TolA is a protein of Gammaproteobacteria that helps maintain the integrity of the cell envelope. The site considered here comprised a helical face and a neighbouring β-strand, and the binder was a nanobody. All structures and mutational effects came from computation, and none was measured in the laboratory.

Target sequence: MEAERAAEQAGQRRPESVSSSASGADINNYVNTIRATIQRRLDASKYAGQRCSLTLHLSRDGTVQAVDHLTGDDNLCNDALAAIYEIDKFPSPPSDGVYAVFKDATLSLRL

Starting nanobody: DVQLVESGGGLVQPGGSLRLSCAASGFSISSYNMGWFRQAPGKEREFIGSIEADGEFIFYAVSEKGRFTISRDNSKNTLYLQMNSLRPEDTAVYYCAADREGNGDYFEYWGQGTLVTVSS

This is the structural model for those sequences.
Amino acid sequence: MEAERAAEQAGQRRPESVSSSASGADINNYVNTIRATIQRRLDASKYAGQRCSLTLHLSRDGTVQAVDHLTGDDNLCNDALAAIYEIDKFPSPPSDGVYAVFKDATLSLRL
Amino acid sequence: DVQLVESGGGLVQPGGSLRLSCAASGFSISSYNMGWFRQAPGKEREFIGSIEADGEFIFYAVSEKGRFTISRDNSKNTLYLQMNSLRPEDTAVYYCAADREGNGDYFEYWGQGTLVTVSS
Repeated sequence: MEAERAAEQAGQRRPESVSSSASGADINNYVNTIRATIQRRLDASKYAGQRCSLTLHLSRDGTVQAVDHLTGDDNLCNDALAAIYEIDKFPSPPSDGVYAVFKDATLSLRL
Repeated sequence: DVQLVESGGGLVQPGGSLRLSCAASGFSISSYNMGWFRQAPGKEREFIGSIEADGEFIFYAVSEKGRFTISRDNSKNTLYLQMNSLRPEDTAVYYCAADREGNGDYFEYWGQGTLVTVSS
């Protein structure tokens, strides 16, 4: 009885899934990795006020398979497309769970 | 005291729309990357998308397929999730989360969640 209920009734209970291995931290870190890799090839000041949304398709090792569904300002979208294909390969997703999230992910740039 | 509180959940018919809010208190979201997650009964928590503190990058997981929009209003200290074309598969408890910009670690703060039920 005591051990069975102690974790639940502490009054400081946190959601169990916060500690899962495919955690928000792994996802957040990979988002930051993709952003930083793209930003090294785009001068954000050249596109002030412009927007582009696109879908990035990655293989398990981080290789760019395709970029499609581009919508937004042509200058930014064309340069973002070129930058992503010049990268060709992002750092590998750290797990299968992270890959499942990002294999066909939508990225919105609002510079 | 730090708190995130989701609201706007409820019962909606398939094809309908809902706008969820996540109000922060005890801290300013202006220095935080914010994210939305959901957990359907019997399933693991699923990432929906995230928005950077400055709003320049918004990222969406493949599962939403362009139906959801994340936005933030730092002047109201609130994060939003607009959900359109809802399907029964979207039935879940929806959570917002915050991670301090530059931390690089886990989402540190989480809300208690708001239930969305999509049923005919």

Residues are numbered sequentially along each chain, not by an antibody scheme. Each candidate was made from, and compared with, the parent sequence, meaning the best design up to that point.

## Candidate 1: I58Y/F59L

This candidate changed adjacent residues in the nanobody's CDR2. Ile58 lay against target Ser108, joined to it by a main-chain hydrogen bond, while Phe59 sat among target Val31, Ile34, Phe102, Ala105 and Leu107. The double mutant ranked far lower and could not be placed reliably on TolA. Leucine may have underfilled the hydrophobic pocket, but the loss could not be assigned to either mutation from this result alone.

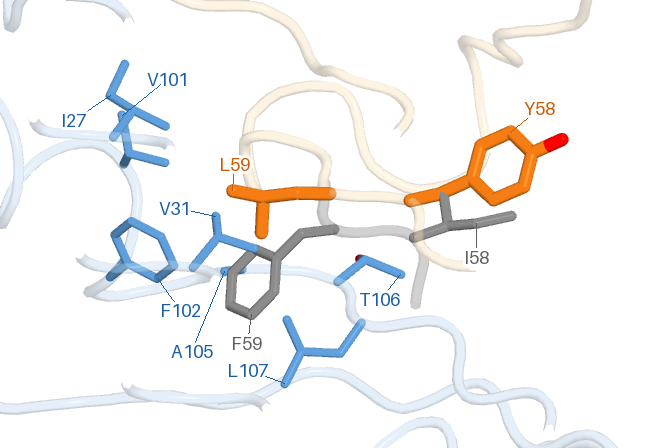
I58Y/F59L near target Val31, Phe102 and Leu107, with old side chains in gray, new ones in orange and target residues in blue. Throughout, dashed lines are the polar contacts of just the one model drawn; the text goes by what most predictions agree on, which may be fewer bonds.

## Candidate 2: I58Y

I58Y alone put an aromatic ring in place of the isoleucine beside target Ser108. The calculation strongly disfavored it and gave no dependable binding mode. Since β-branched residues suit extended backbones, isoleucine may have supported the pairing with the target strand.

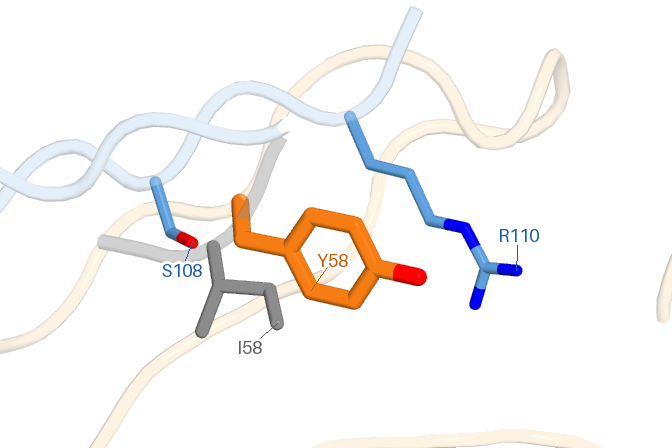
I58Y beside target Ser108 and Arg110.

## Candidate 3: F57A

F57A removed a CDR2 ring that had rested on target Arg35, Gln39, Leu107 and Leu109. The candidate was predicted to bind far worse, and its position was uncertain. A methyl group probably could not span the space between helix and strand.

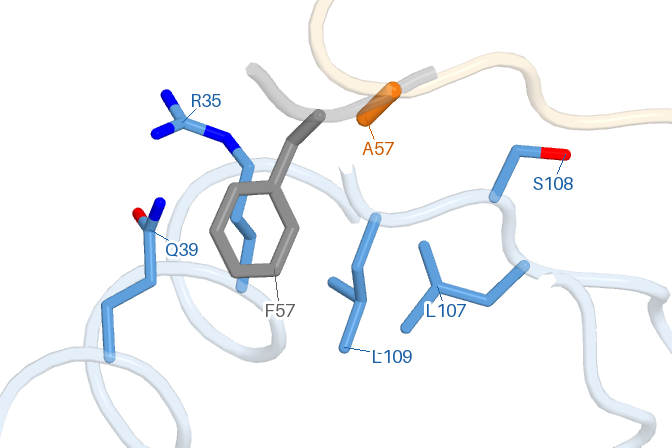
F57A among target Arg35, Gln39, Leu107 and Leu109.

## Candidate 4: F57G

F57G deleted the whole side chain from that same spot between target Arg35 and Leu109. It came out far behind in the prediction, with no trustworthy geometry. Lost nonpolar packing was again the likely cause, perhaps compounded by a more flexible backbone.

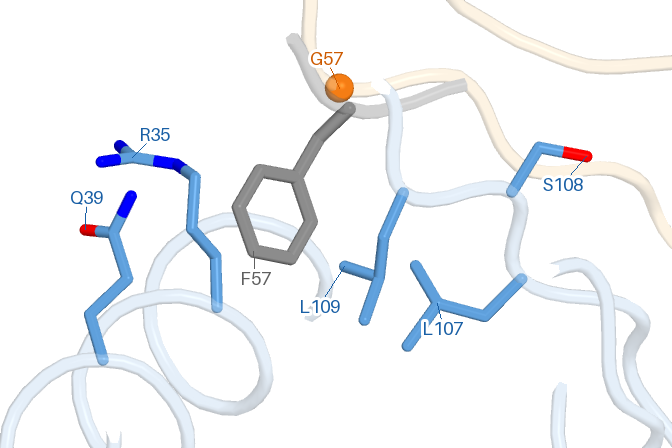
F57G laid onto the parent's pose, with target Arg35, Gln39 and Leu109.

## Candidate 5: E56G/D105F

Binder Glu56 formed a main-chain hydrogen bond with target Arg110 and touched Leu111, whereas Asp105 in CDR3 only grazed target Ala25, Asn28 and Asn29. Replacing both was predicted to destabilize the complex, and no clear arrangement emerged. Glycine might have loosened the end of the paired strand, although the new phenylalanine could also have been responsible.

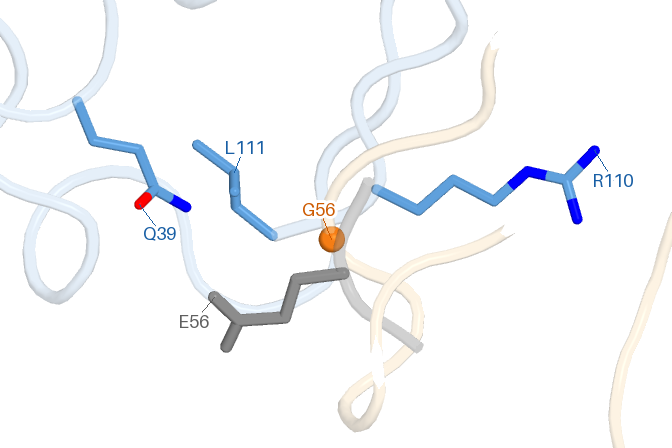
E56G near target Gln39, Arg110 and Leu111.

## Candidate 6: F57S

F57S placed a small hydroxyl-bearing side chain where the ring had met target Arg35, Gln39, Leu107 and Leu109. This candidate ranked far lower, and its contacts could not be established. Taken with alanine and glycine, serine suggested that the position needed bulk to cover the leucines and the aliphatic stem of the arginine.

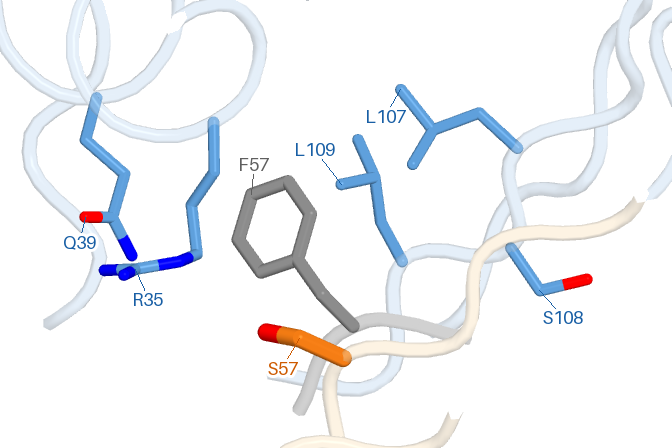
F57S superimposed on the parent's pose, with target Arg35, Leu107 and Leu109.

## Candidate 7: S50D/E52R

Binder Ser50 made only glancing contact with target Val31, while Glu52 formed a salt bridge with target Arg35. Adding a charge at the first position and reversing it at the second left the ranking essentially unchanged, and the parent sequence was retained.

In a shifted complex, Arg52 hydrogen-bonded to target Asn28 and Asn32 and lay against Val31 and Arg35, while Asp50 remained peripheral. Binder Glu101 now paired with Arg35, which may have compensated for the original salt bridge.

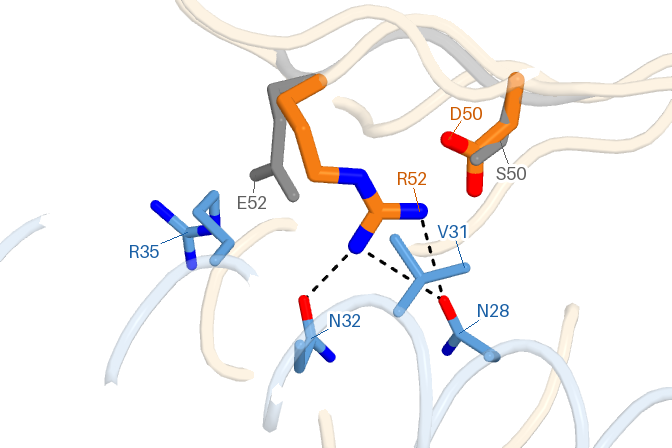
S50D/E52R with target Asn28, Val31, Asn32 and Arg35.

## Candidate 8: F59T/D99N

These mutations replaced the ring in the pocket around target Val31 and Ile34 and neutralized binder Asp99, a hydrogen-bond partner of target Asn28. The pair was heavily disfavored by the calculation, which settled on no credible orientation. Asparagine can still form hydrogen bonds, so the missing ring seemed the likelier cause, though it was not tested separately.

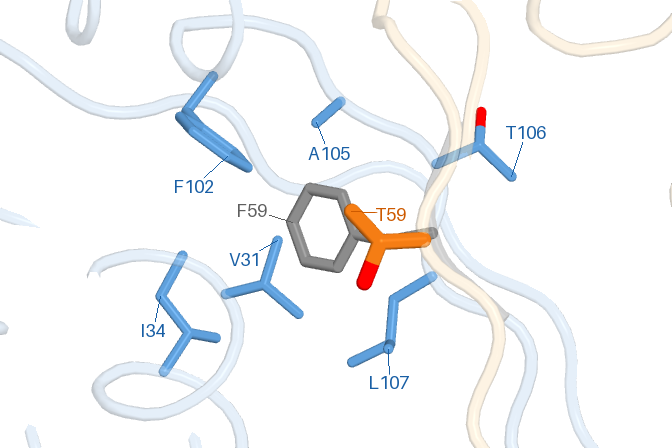
F59T laid onto the parent's pose, with target Val31, Ile34, Phe102 and Leu107.

## Candidate 9: F59E

F59E introduced a carboxylate where the phenyl ring had touched target Val31, Ile34, Phe102, Ala105 and Leu107. Predicted binding was far worse, and the nanobody's placement was unreliable. This single mutation showed that position 59 mattered in itself, presumably because burying a charge among nonpolar groups costs hydration and returns little.

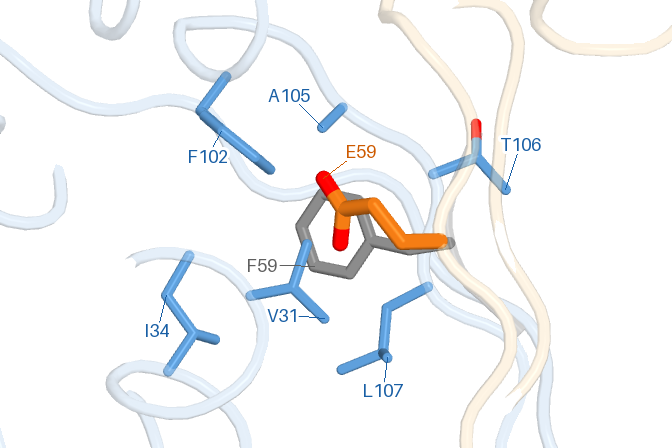
F59E superimposed on the parent's pose, with target Val31, Ile34 and Phe102.

## Candidate 10: E52Q/F57G

Both altered residues had contacted target Arg35, Glu52 through a salt bridge and Phe57 through packing. The candidate fell far behind in the prediction and had no well-defined interface. F57G alone had already caused a large loss, so little could be learned about the glutamine.

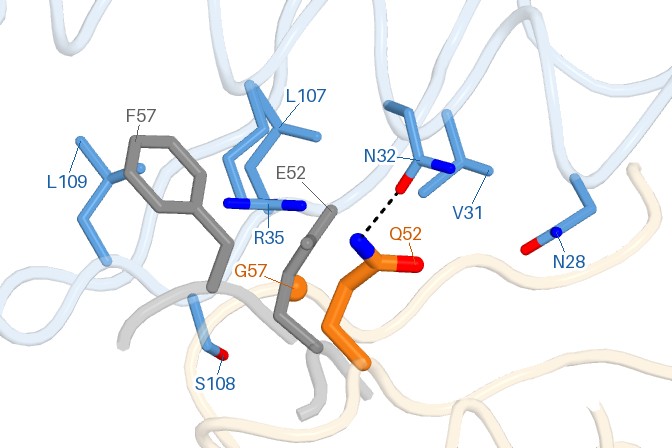
E52Q/F57G near target Asn32, Arg35, Leu107 and Leu109.

## Candidate 11: Y106N/F107Y

In CDR3, Tyr106 rested on target Ala25, and Phe107 on target Gly24 and Asn28. Mutating both gave a candidate that came out ahead in the prediction and became the parent sequence.

Asn106 stayed against Ala25 and hydrogen-bonded to its backbone, Tyr107 kept the contact with Asn28, and the backbone of binder Asp105 gained a hydrogen bond to Asn28. A better polar fit near the start of the helix plausibly explained the gain, which belonged to the pair jointly.

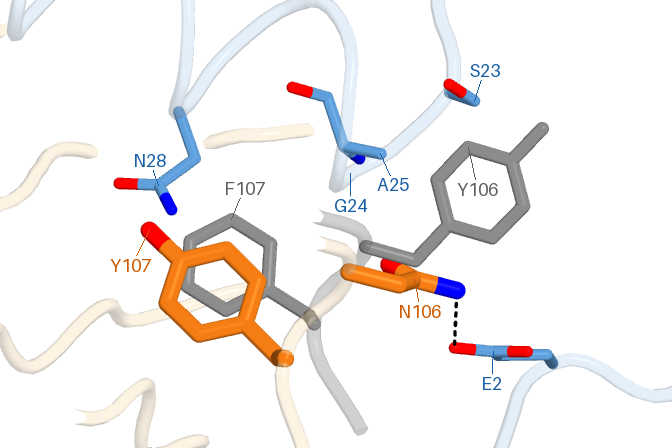
Y106N/F107Y with target Gly24, Ala25 and Asn28.

## Candidate 12: S50G

S50G removed a small side chain that merely brushed target Val31. It was predicted to destabilize the complex greatly, leaving the binding mode unresolved. The contacts did not explain this. Because aspartate had been tolerated here alongside E52R, glycine may have harmed the conformation of CDR2 itself.

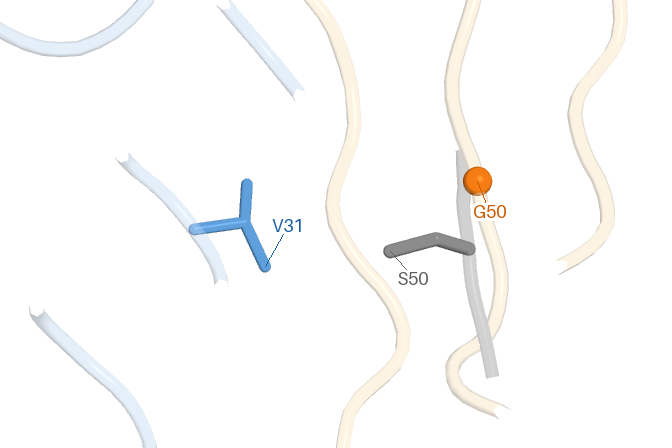
S50G beside target Val31.

## Candidate 13: E52Q

E52Q, now on its own, neutralized the salt-bridge partner of target Arg35. The calculation had no clear preference, and the mutation was not kept. The nanobody shifted, with Gln52 still against Arg35 and hydrogen-bonded to target Asn32. Binder Glu101 again took up the salt bridge, suggesting that the countercharge did not have to come from position 52.

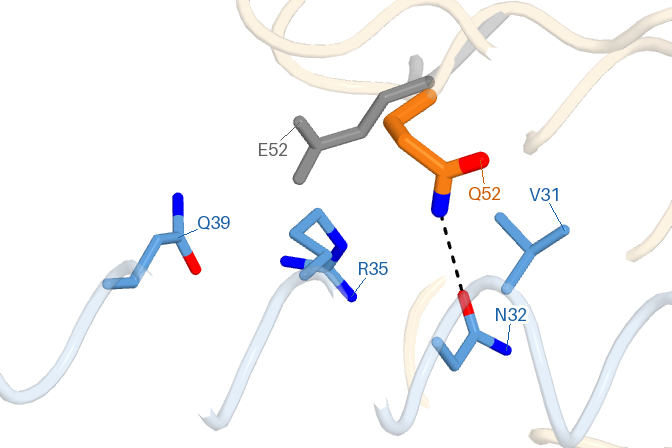
E52Q with target Val31, Asn32, Arg35 and Gln39.

## Candidate 14: I58Y

I58Y was repeated in the parent sequence carrying Y106N/F107Y, where Ile58 still paired with target Ser108. The candidate ranked lower. In the shifted model, Tyr58 preserved the main-chain bond and added both packing and a hydrogen bond with target Arg110, and further polar contacts appeared elsewhere. These additions did not account for the decline, but both backgrounds were consistent with isoleucine suiting this strand better.

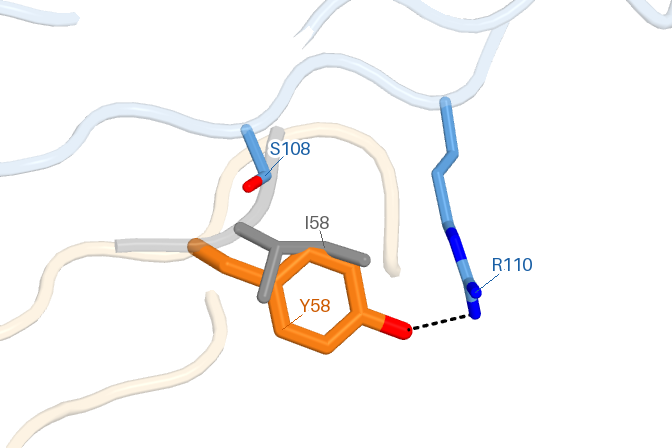
I58Y alongside target Ser108 and Arg110.

## Candidate 15: Y107P

Y107P substituted proline for the tyrosine lying on target Asn28. The result was predicted to bind worse. Pro107 still reached Asn28, but the nanobody moved and its Asp99 lost the hydrogen bond to that residue. Proline's restricted backbone may have distorted CDR3.

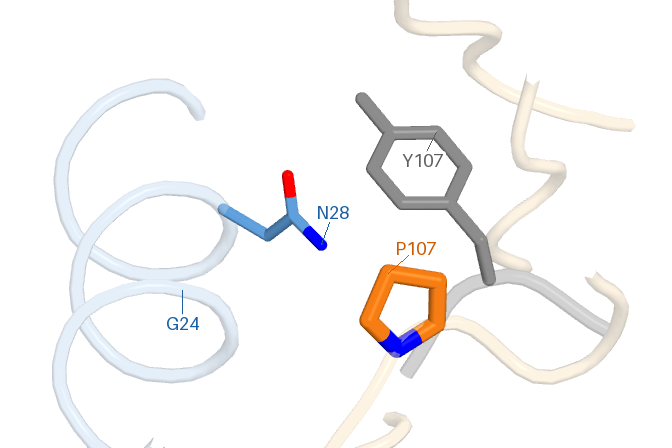
Y107P near target Gly24 and Asn28.

## Candidate 16: I29F/Y107R

Ile29 in CDR1 had no persistent contact with TolA, while binder Tyr107 lay on target Asn28. The calculation favored the double mutant, which became the parent sequence.

Neither new side chain engaged the target steadily. Instead the nanobody repositioned, so that its Asn33 hydrogen-bonded to target Asn32 and its Phe37 met target Gly24. Binder Asp99 and Asp105 lost their hydrogen bonds to Asn28, although Asp99 now packed against it. The benefit was probably indirect, through loop conformation, and could not be credited to either mutation alone.

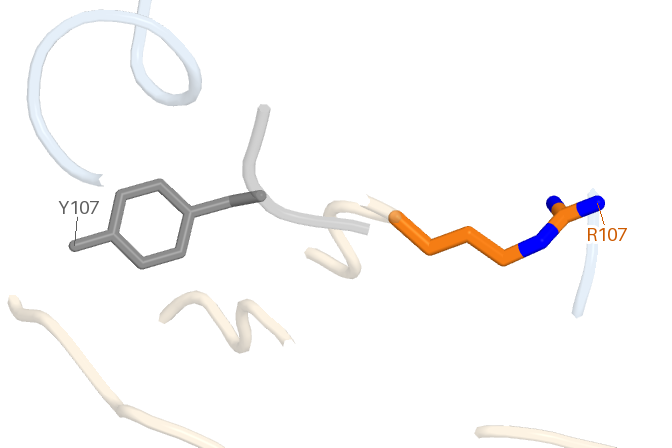
Y107R with the old binder laid onto the new pose and no target residue close enough to be drawn.

## Candidate 17: F59H/D99T

At this stage binder Phe59 touched target Val31, Ile34 and Leu107, while Asp99 lay against target Asn28 and hydrogen-bonded to Asn32. With histidine and threonine in their places, the candidate ranked far lower and lacked a convincing docked structure. The polar imidazole may have suited the pocket poorly despite being aromatic, though D99T could have contributed.

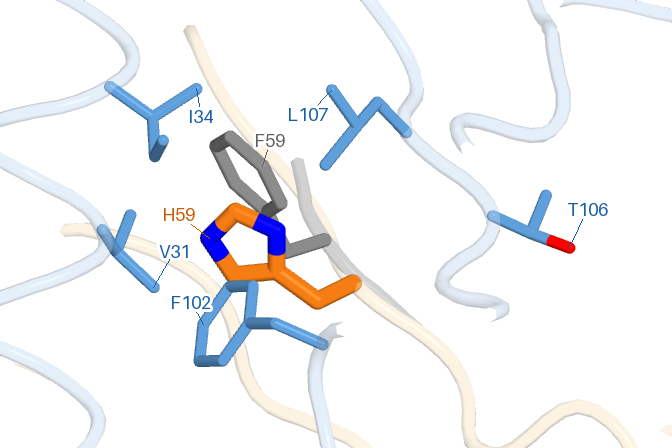
F59H among target Val31, Ile34, Phe102 and Leu107.

## Candidate 18: E52D

E52D shortened by one methylene an acidic side chain that by now rested on target Arg35 without a salt bridge. The mutation was predicted to stabilize the complex and was kept. Asp52 still lay against Arg35, while binder Phe57 lost contact with target Leu107 and binder Glu108 with target Ala25. The contacts thus offered no explanation, although a shorter side chain might have been less costly to immobilize.

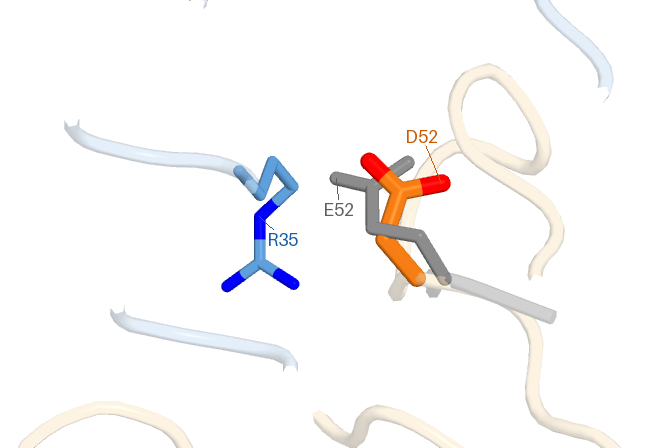
E52D beside target Arg35.

## The resulting interface

Candidate 18 was the best design overall. It differed from the starting nanobody by I29F/E52D/Y106N/F107R, ranked far higher, and had a confidently predicted interface.

Final nanobody: DVQLVESGGGLVQPGGSLRLSCAASGFSFSSYNMGWFRQAPGKEREFIGSIDADGEFIFYAVSEKGRFTISRDNSKNTLYLQMNSLRPEDTAVYYCAADREGNGDNREYWGQGTLVTVSS

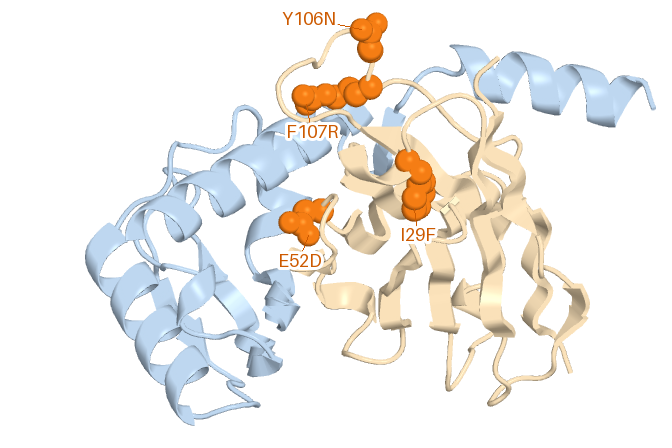
The whole final complex, with TolA in pale blue, the nanobody in pale orange and side chains that differ from the start as orange spheres.

The predictions favored a binder that paired with the target strand and filled the hydrophobic space between strand and helix. Binder Glu56, Ile58 and Tyr60 made main-chain hydrogen bonds with target Arg110, Ser108 and Thr106, respectively. Between them, Phe57 covered target Arg35, Ile38, Gln39 and Leu109, and Phe59 met target Val31, Ile34 and Leu107. Framework Phe47, which was never varied, extended the nonpolar contact to target Ile27, Val101 and Phe102.

The polar face of the helix allowed more choice. Binder Asn33 and Asp99 hydrogen-bonded to target Asn32, and binder Glu101 supplied the countercharge for Arg35. Aspartate was preferred at binder position 52, while Asn106 and the combination of Phe29 with Arg107 were supported only through double mutants.

Overall, the calculations favored large hydrophobic rings at binder positions 57 and 59, isoleucine between them, and polar partners along the helix. They argued against small residues at 57, a negative charge at 59, tyrosine at 58, glycine at 50 and proline at 107.